Researcher: A phenylalanine, the only aromatic residue in the site, sits among charged and aliphatic side chains on an archaeal methionine--tRNA ligase. The sequence may be just one domain of the enzyme, and the binder is a nanobody.

Target: MSVSEYERISFDKFEAVDLRVAKILDAEVHQSTRKPMYKLTLDLGELGKRTIVAGIGAFYGRDELIGKKIVVVANLAPRTIAGVVSDGMLLAAEDELNVSLIVPDKDAAPGSRIH

Starting nanobody: QVQLQESGGGSVQAGGSLTLSCAASGYTFNFYKLGWFRQAPGKENEGVAAIRIRDDKVTYADSVKGRFTISRDNAKDTVYLRMNSLKPEDTAIYYCASRSLEKEGPINNFYWGQGTQVTVSS

Predicted complex (target, then binder):
């Protein structure tokens, strides 16, 4: 990306995004592909429980997901994905060959705000 | 709906060559990135090679650098993996995968083919 094409945003645009720690309570295979989507049940602490759909099955198995704490966008408008209402979006780092979930480095409670 | 169909797998002796093909089909869908992944029995999924559609930037896993070449036909939605100097360690199911450009959907949404078996005997 060239410097001339790198747009900057104002702080109020960043501040509008509500980022939270979420704990994965359950992960259920949701689309019968060889590398499945998951329907994740999330604990967001004070914000309650949420369901999201995430296409991370090629990179994560169900057992390593349960109990994992991740970062989610809590105020994203819900979307219907493959027949399920997805109420939020997880964050992941992606390079050319890998996907890696964004997680708190040290322990943080479900619902903790991220700045 | 995007569909990916791999072909070209099979059995070869160590030192041999194979070329895998991945044909993509879909409605009004543009790929952002196409790649090959592999999974050997009892092992985790491993990224092998990827090509970024915008500028044809290629990336290879260290384990295959110098031996494998990813390419695509710009006029077709087809990606190739030319595999030379094959080793028994290359034995795996090879999957074609694409990263969607859809603005809606789950984060990290990938479309995957059914896989094609490559077996390299010593």
């Amino acid at each position: 990306m060239s410097v001339s094409e790198y747009e900057r945003i104002s702080f109020d645009k960043f501040e509008a995004v509500d980022l939270r720690v979420a704990k994965i309570l359950d992960a259920e295979v949701h689309q019968s592909t060889r590398k499945p989507m998951y329907k994740l049940t999330l604990d967001l602490g004070e914000l309650g429980k949420r369901t999201i759909v995430a296409g991370i099955g090629a990179f994560y198995g169900r057992d390593e997901l349960i109990g994992k704490k991740i970062v989610v966008v809590a105020n994203l408008a819900p979307r219907t994905i493959a027949g399920v209402v997805s109420d939020g979006m997880l964050l992941a780092a992606e390079d050319e060959l890998n996907v890696s979930l964004i997680v708190p480095d040290k322990d943080a409670a479900p619902g903790s705000r991220i700045h | 709906q995007v569909q990916l169909q791999e072909s070209g797998g099979g059995s070869v002796q160590a030192g041999g060559s194979l070329t895998l093909s991945c044909a993509a089909s879909g409605y009004t869908f543009n790929f952002y990135k196409l790649g090959w992944f592999r999974q050997a029995p009892g092992k985790e999924n491993e990224g092998v090679a990827a090509i970024r559609i915008r500028d044809d930037k290629v990336t290879y896993a260290d384990s295959v650098k110098g031996r494998f070449t990813i390419s695509r036909d710009n006029a077709k939605d087809t990606v190739y993996l030319r595999m030379n100097s094959l080793k028994p360690e290359d034995t795996a199911i090879y999957y074609c995968a694409s990263r969607s450009l859809e603005k809606e959907g789950p984060i990290n949404n990938f479309y995957w083919g059914q896989g094609t078996q490559v077996t390299v005997s010593s």

How do they meet?

Modeller: All the structures and binding effects here are predicted by computation, and none is measured in an experiment. Numbering runs sequentially along each chain, with no antibody scheme. Residues from all three CDR loops face the target's acidic stretch of Glu94, Asp95 and Glu96. The target's phenylalanine, Phe59, lies against the binder's Phe110 and Trp112, and the binder's framework also reaches the target's Arg34, Lys35 and Ala58.

Researcher: In CDR1, the binder's Lys33 forms a salt bridge with the target's Glu94 and a hydrogen bond to the backbone of its Asp95. What does K33R do?

Modeller: The mutant ranks better than the start and becomes the running best. Arg33 keeps the salt bridge and lies against the target's Glu96, while the binder's Asn45 settles against the target's Ala58. Arginine spreads the same charge over a broader, flat group, which probably suits a run of acidic residues.

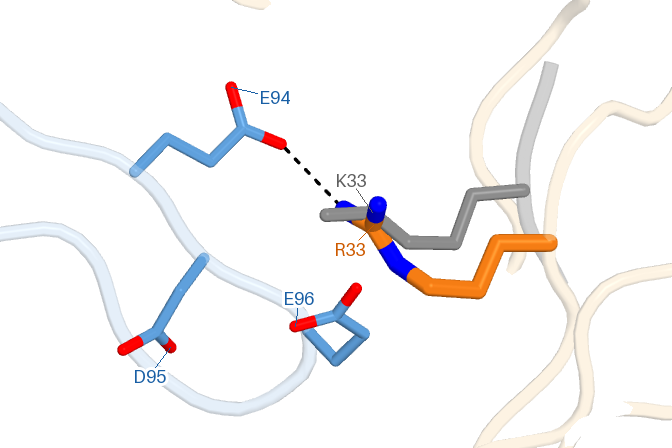
K33R beside the target's Glu94, Asp95 and Glu96, with the old side chain in gray, the new one in orange and target residues in blue. In every panel, a dashed line is a polar contact in that particular model; the description keeps to bonds found in a majority of the models.

Researcher: What about R33D, T59H and F110D together? Arg33 has those acidic partners, the binder's Thr59 in CDR2 rests on the target's Glu96 and Leu97, and Phe110 in CDR3 contacts the target's Phe59, Glu94 and Val99.

Modeller: That ranks far worse, and no reliable binding arrangement emerges. Both aspartates would bring negative charge toward the target's Glu94, so repulsion is plausible, but the effects of the three edits cannot be separated.

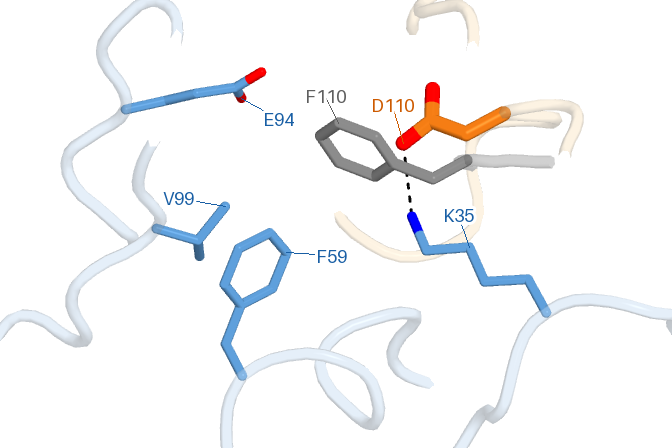
F110D with the target's Lys35, Phe59, Glu94 and Val99.

Researcher: Pro106 in CDR3 sits against the target's Leu76, Arg79 and Met89. How does P106E compare?

Modeller: It ranks about the same, so proline stays. Glu106 forms a salt bridge with the target's Arg79, and the binder's Asn108 gains a hydrogen bond to the target's backbone at Gly55. These polar gains may only repay the loss of proline's packing.

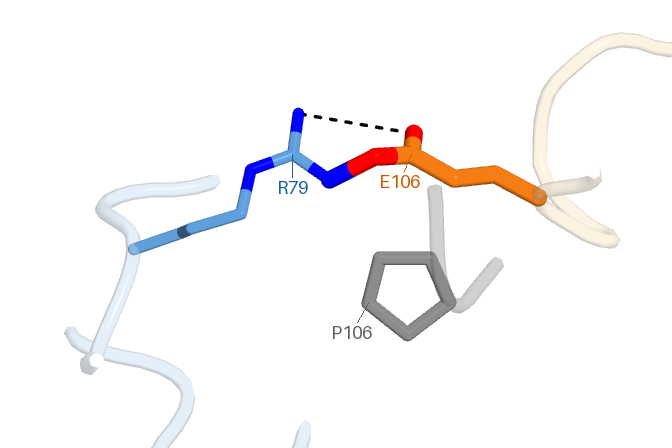
P106E near the target's Arg79, with the old binder superimposed on the new pose.

Researcher: Take N108A with F110L. Asn108 only grazes the target's Gly55 and Ala92, while Phe110 spans the target's Phe59, Glu94 and Val99.

Modeller: The pair ranks worse and is dropped. Ala108 makes faint contact with the target's Met37, Gly55 and Ile81, and of the ring's former partners Leu110 keeps only Phe59. Leucine may be too small to span this surface, though the alanine could contribute too.

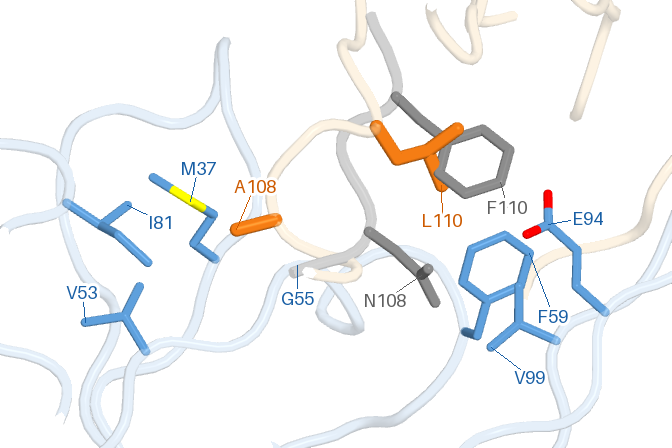
F110L and N108A among the target's Met37, Gly55, Phe59, Ile81, Glu94 and Val99.

Researcher: And Y32E with F110Y? Tyr32 in CDR1 has no lasting contact with the target, and Phe110 has the same partners as before.

Modeller: This mutant ranks better, and both edits join Arg33 in the running best. Tyr110 retains the ring's contacts and adds a hydrogen bond to the target's Glu94. The pose shifts: the binder's Ile107 meets the target's Ile56 and Val99, and the backbone of the binder's Asn108 bonds to the target's Lys35. That lysine loses its packing with the binder's Tyr95 and Trp112. A hydroxyl donating to a carboxylate is an attractive explanation, but the tyrosine edit is not isolated here.

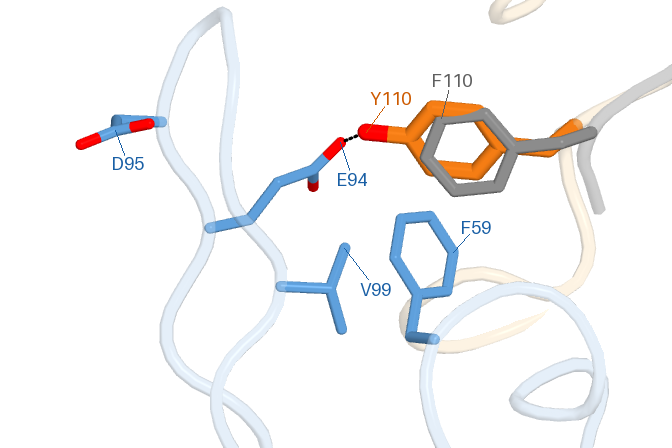
F110Y with the target's Phe59, Glu94, Asp95 and Val99.

Researcher: Suppose E104Y comes with Y110H. Glu104 in CDR3 just brushes the target's Arg79, and Tyr110 has its ring contacts and that hydrogen bond.

Modeller: The result ranks worse, so neither is kept. Tyr104 lies against the target's Arg79. His110 still bonds to the target's Glu94 but gives up the packing, and nearby binder residues lose contacts with the target's Arg34 and Lys35. This suggests that a hydrogen bond alone is insufficient at position 110, although the other edit clouds the comparison.

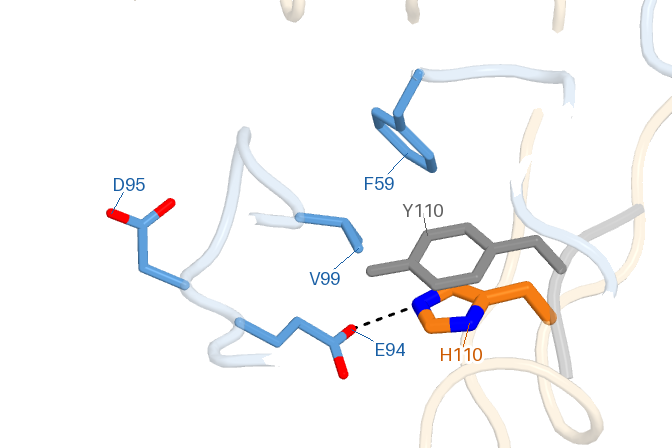
Y110H with the target's Phe59, Glu94, Asp95 and Val99.

Researcher: The binder's Thr59 still rests on the target's Glu96 and Leu97. What happens with T59D alone?

Modeller: It ranks far worse, and threonine stays. Asp59 sits against the target's Glu96, putting like charges close together, and no longer contacts Leu97. The binder's Tyr110 also loses the target's Val99, and contacts around the target's Lys35 rearrange. Repulsion between the carboxylates is the likely cause.

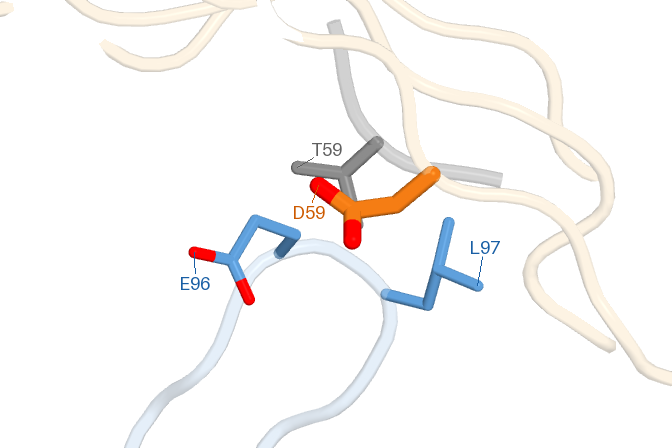
T59D beside the target's Glu96 and Leu97.

Researcher: Consider P106E, I107N and N108L in CDR3. In the current pose Pro106 hardly reaches the target's Met89, and Ile107 contacts the target's Ile56, Leu90 and Val99. Asn108 lies on the target's Met37, with hydrogen bonds to its Lys35 and Gly55.

Modeller: Together they rank better, and all three are carried forward. Glu106 contacts the target's Met37, Ala54 and Gly55, bonding to the glycine's backbone. Asn107 rests on the target's Met89, Leu108 takes over the contact with its Val99, and the binder's Asn109 gains a hydrogen bond to the target's Lys35. The loop seems to redistribute its roles, with the hydrophobic side chain moving one position along. P106E alone made no clear difference earlier, so any benefit from it probably depends on its neighbours or the pose.

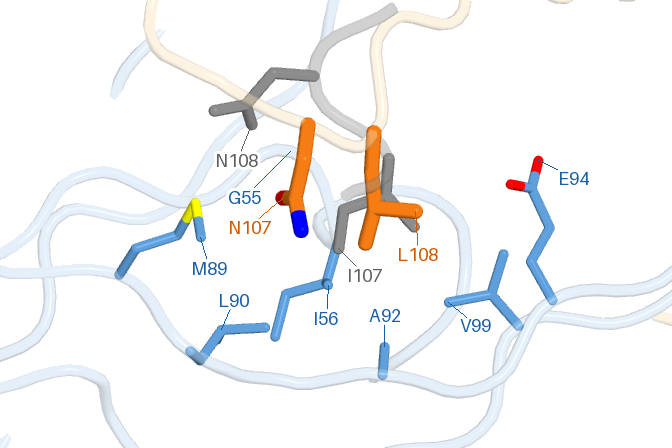
N108L and I107N among the target's Gly55, Ile56, Met89, Leu90, Ala92, Glu94 and Val99.

Researcher: The binder's Glu32 has no persistent partner on the target. How does E32I fare?

Modeller: It ranks better and gives a new running best. Ile32 has no persistent partner either, so direct contacts do not explain the gain. Elsewhere, the binder's Glu104 switches its salt bridge from the target's Lys35 to Arg79, and the binder's Leu108 reaches the target's Glu94. The edit may act indirectly on CDR3, or by removing negative charge from a binder facing an acidic patch.

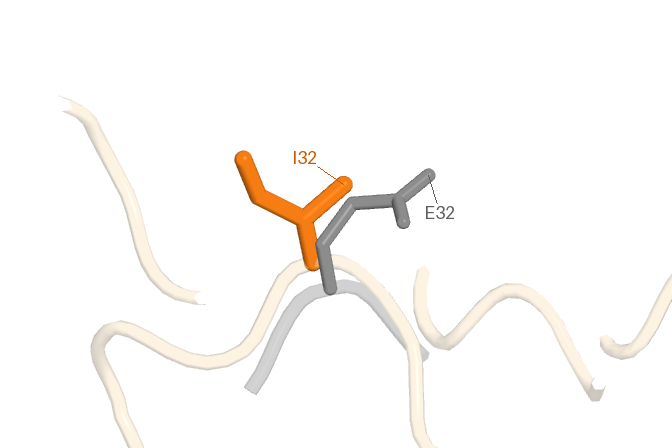
E32I, with no target residue near enough to show.

Researcher: Neither Arg54 in CDR2 nor Glu102 in CDR3 consistently touches the target. What comes of R54K with E102A?

Modeller: The ranking is essentially unchanged, and the running best stands. Neither replacement engages the target. The binder's Leu108 loses its contact with the target's Glu94, apparently at little cost.

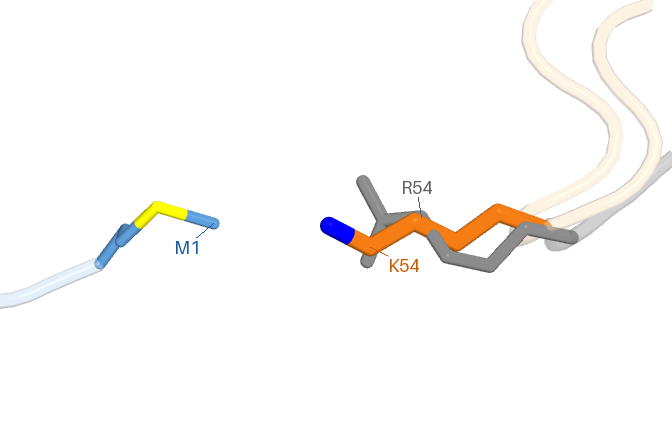
R54K with the target's Met1.

Researcher: How about N30G and F31I in CDR1, plus V58T in CDR2? None of the original residues holds a contact with the target.

Modeller: This mutant ranks about level with the running best and is not adopted. The new residues also make no stable contact, which probably explains why even the loss of an aromatic ring is tolerated.

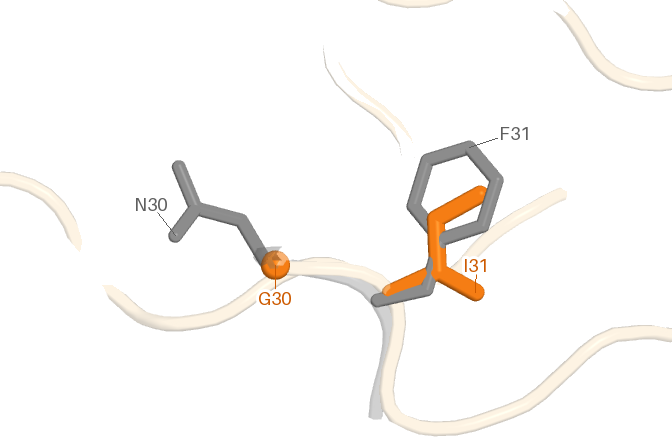
N30G and F31I, with no target residue within drawing range.

Researcher: And V58T paired with L101V? Leu101 is in CDR3, but like Val58 it lacks a regular target partner.

Modeller: There is no real change in rank, so both edits are left out. Thr58 and Val101 pick up no lasting contacts. Belonging to CDR3 does not by itself put a side chain in the interface.

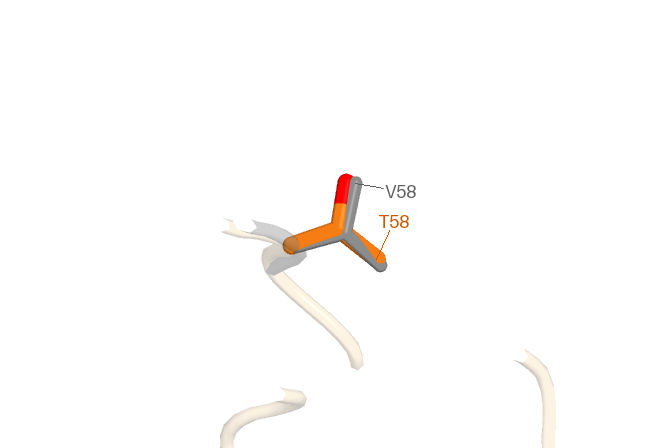
V58T, with no target residue close enough to appear.

Researcher: What if R54K and V58T come with K103Q? The binder's Lys103, like the other two, has no settled contact with the target.

Modeller: The combination ranks about the same and is set aside. None of the replacements finds a partner, so the positive charge at position 103 appears dispensable in this setting.

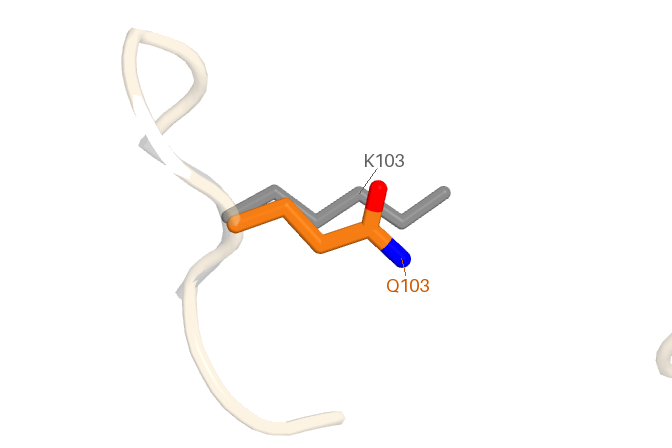
K103Q, with no target residue nearby to draw.

Researcher: Now E104Q, E106L and L108K. In the running best, Glu104 pairs with the target's Arg79, while Glu106 now forms a salt bridge with the target's Lys35 and touches its Ile81. Leu108 lies across the target's Ala92, Glu94 and Val99.

Modeller: This one ranks far worse and is discarded. The pose shifts, leaving Gln104 hydrogen-bonded to the target's Arg79, Leu106 on the target's Val99, and Lys108 without a stable partner. The binder's Asn107 also leaves the target's Met89 and Leu90. Losing the salt bridges and putting a charge where leucine packed could each be costly, and this mutant cannot tell them apart.

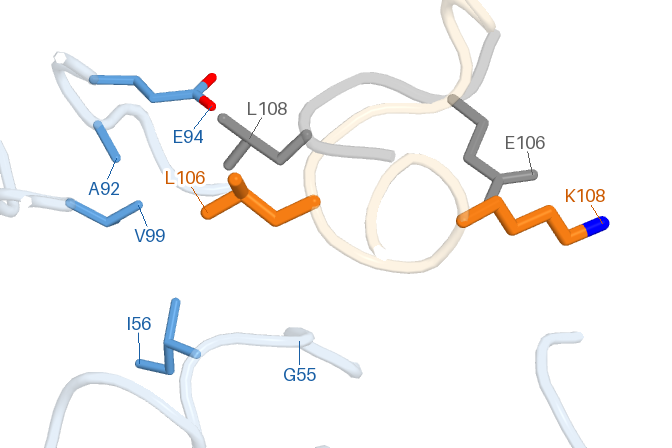
E106L and L108K with the target's Gly55, Ile56, Ala92, Glu94 and Val99, the old binder overlaid on the new pose.

Researcher: Asp56 in CDR2 makes no sustained contact with the target. What is the effect of D56G?

Modeller: The rank hardly moves, and aspartate is retained. Gly56 makes no sustained contact either, so this side chain seems to matter little to predicted binding.

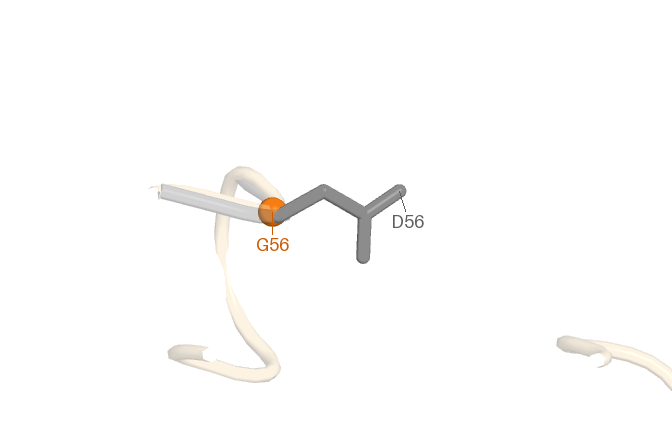
D56G, with no target residue in range.

Researcher: The binder's Tyr110 lies against the target's Phe59, Glu94 and Val99 and hydrogen-bonds to that glutamate. What does Y110N do?

Modeller: On its own, this edit ranks far worse, so tyrosine stays. Asn110 holds no contact with the target. The binder's Glu104 and Glu106 also lose their salt bridges, and its Leu108 slips off the target's Glu94. The large ring probably both covers its own patch and positions the rest of CDR3, which fits the poorer ranks of the mutants carrying aspartate, leucine or histidine here.

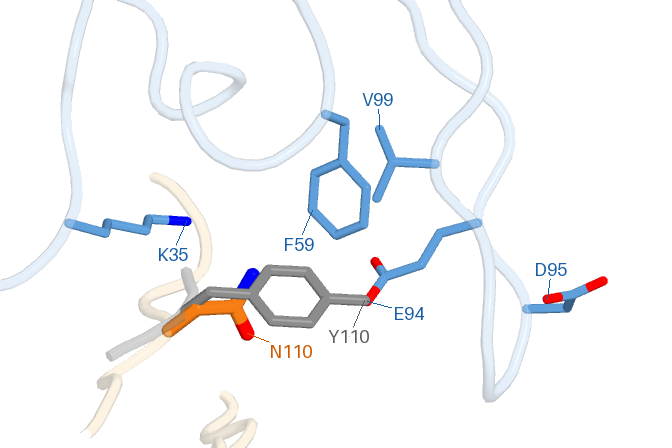
Y110N with the target's Lys35, Phe59, Glu94, Asp95 and Val99.

Researcher: What about E104Y with N107Y? Glu104 has its salt bridge to the target's Arg79, and Asn107 touches the target's Met89 and bonds to the backbone of its Leu90.

Modeller: The double mutant ranks worse and is not kept. Tyr104 only skims the target's Arg79, Tyr107 finds no steady partner, and the binder's Glu106 loses the target's Ile81. Bulky rings seem a poor exchange for these specific polar interactions, though each edit's share is unknown.

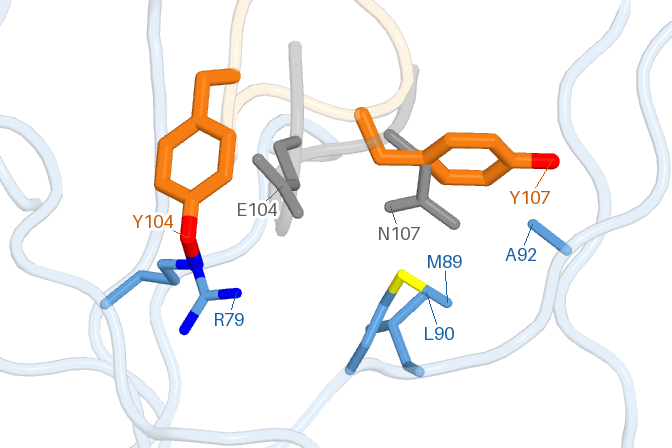
N107Y and E104Y with the target's Arg79, Met89, Leu90 and Ala92.

Researcher: And R54K by itself, given that the binder's Arg54 has no regular contact with the target?

Modeller: It ranks about even with the running best, which stays as it is. Lys54 likewise has no regular contact, consistent with a swap that preserves charge outside the interface.

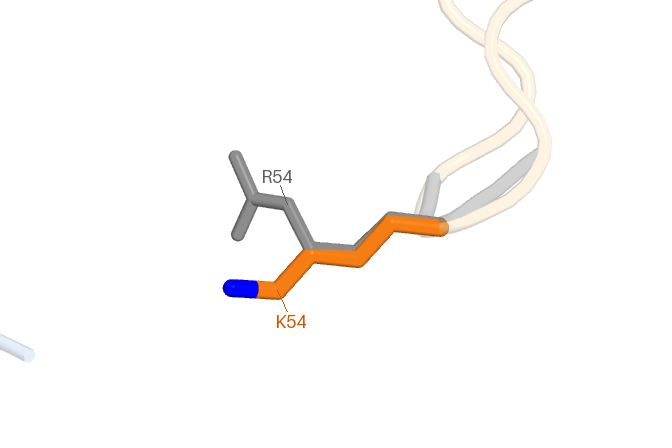
R54K, with no target residue close enough to show.

Researcher: Which design is best overall?

Modeller: The one reached with E32I, which ranks far better than the start and has a confidently predicted interface. Relative to the starting nanobody it carries Y32I, K33R, P106E, I107N, N108L and F110Y.

Final nanobody: QVQLQESGGGSVQAGGSLTLSCAASGYTFNFIRLGWFRQAPGKENEGVAAIRIRDDKVTYADSVKGRFTISRDNAKDTVYLRMNSLKPEDTAIYYCASRSLEKEGENLNYYWGQGTQVTVSS

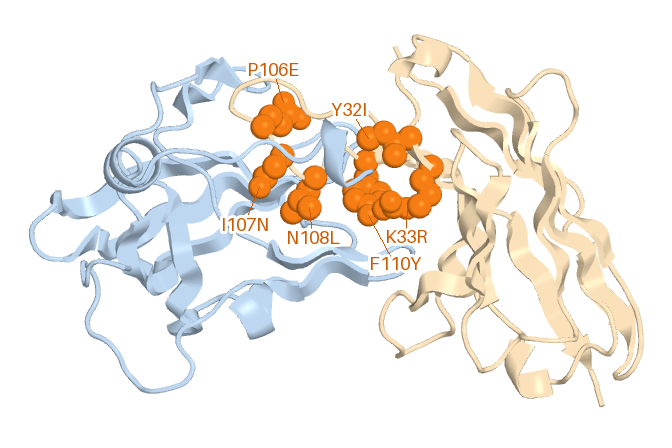
The whole final complex, with the target in pale blue, the binder in pale orange and the side chains that differ from the start as orange spheres.

Researcher: So what does this target want from a binder?

Modeller: The predictions favor a large aromatic residue at binder position 110, spanning the target's Phe59, Glu94 and Val99. Tyrosine also offers a hydrogen bond there, and the framework's Phe37 and Trp112 join it around the target's phenylalanine. Facing the acidic stretch, they favor arginine at binder position 33, alongside the binder's unchanged Arg99 and uncharged Thr59.

In CDR3 the favored arrangement has glutamates at 104 and 106 for the target's Arg79 and Lys35, asparagine at 107 for the backbone of the target's Leu90, and leucine at 108 for the target's Ala92 and Val99. The evidence supports these as a set. At binder position 32, isoleucine is preferred to glutamate despite having no steady contact.

The clearest things to avoid are an acid at binder position 59, beside the target's Glu96, and a small polar residue at 110. Combinations that remove the CDR3 salt bridges also rank worse, while the edits at binder positions 30, 31, 54, 56, 58 and 101 to 103 leave predicted binding about where it is.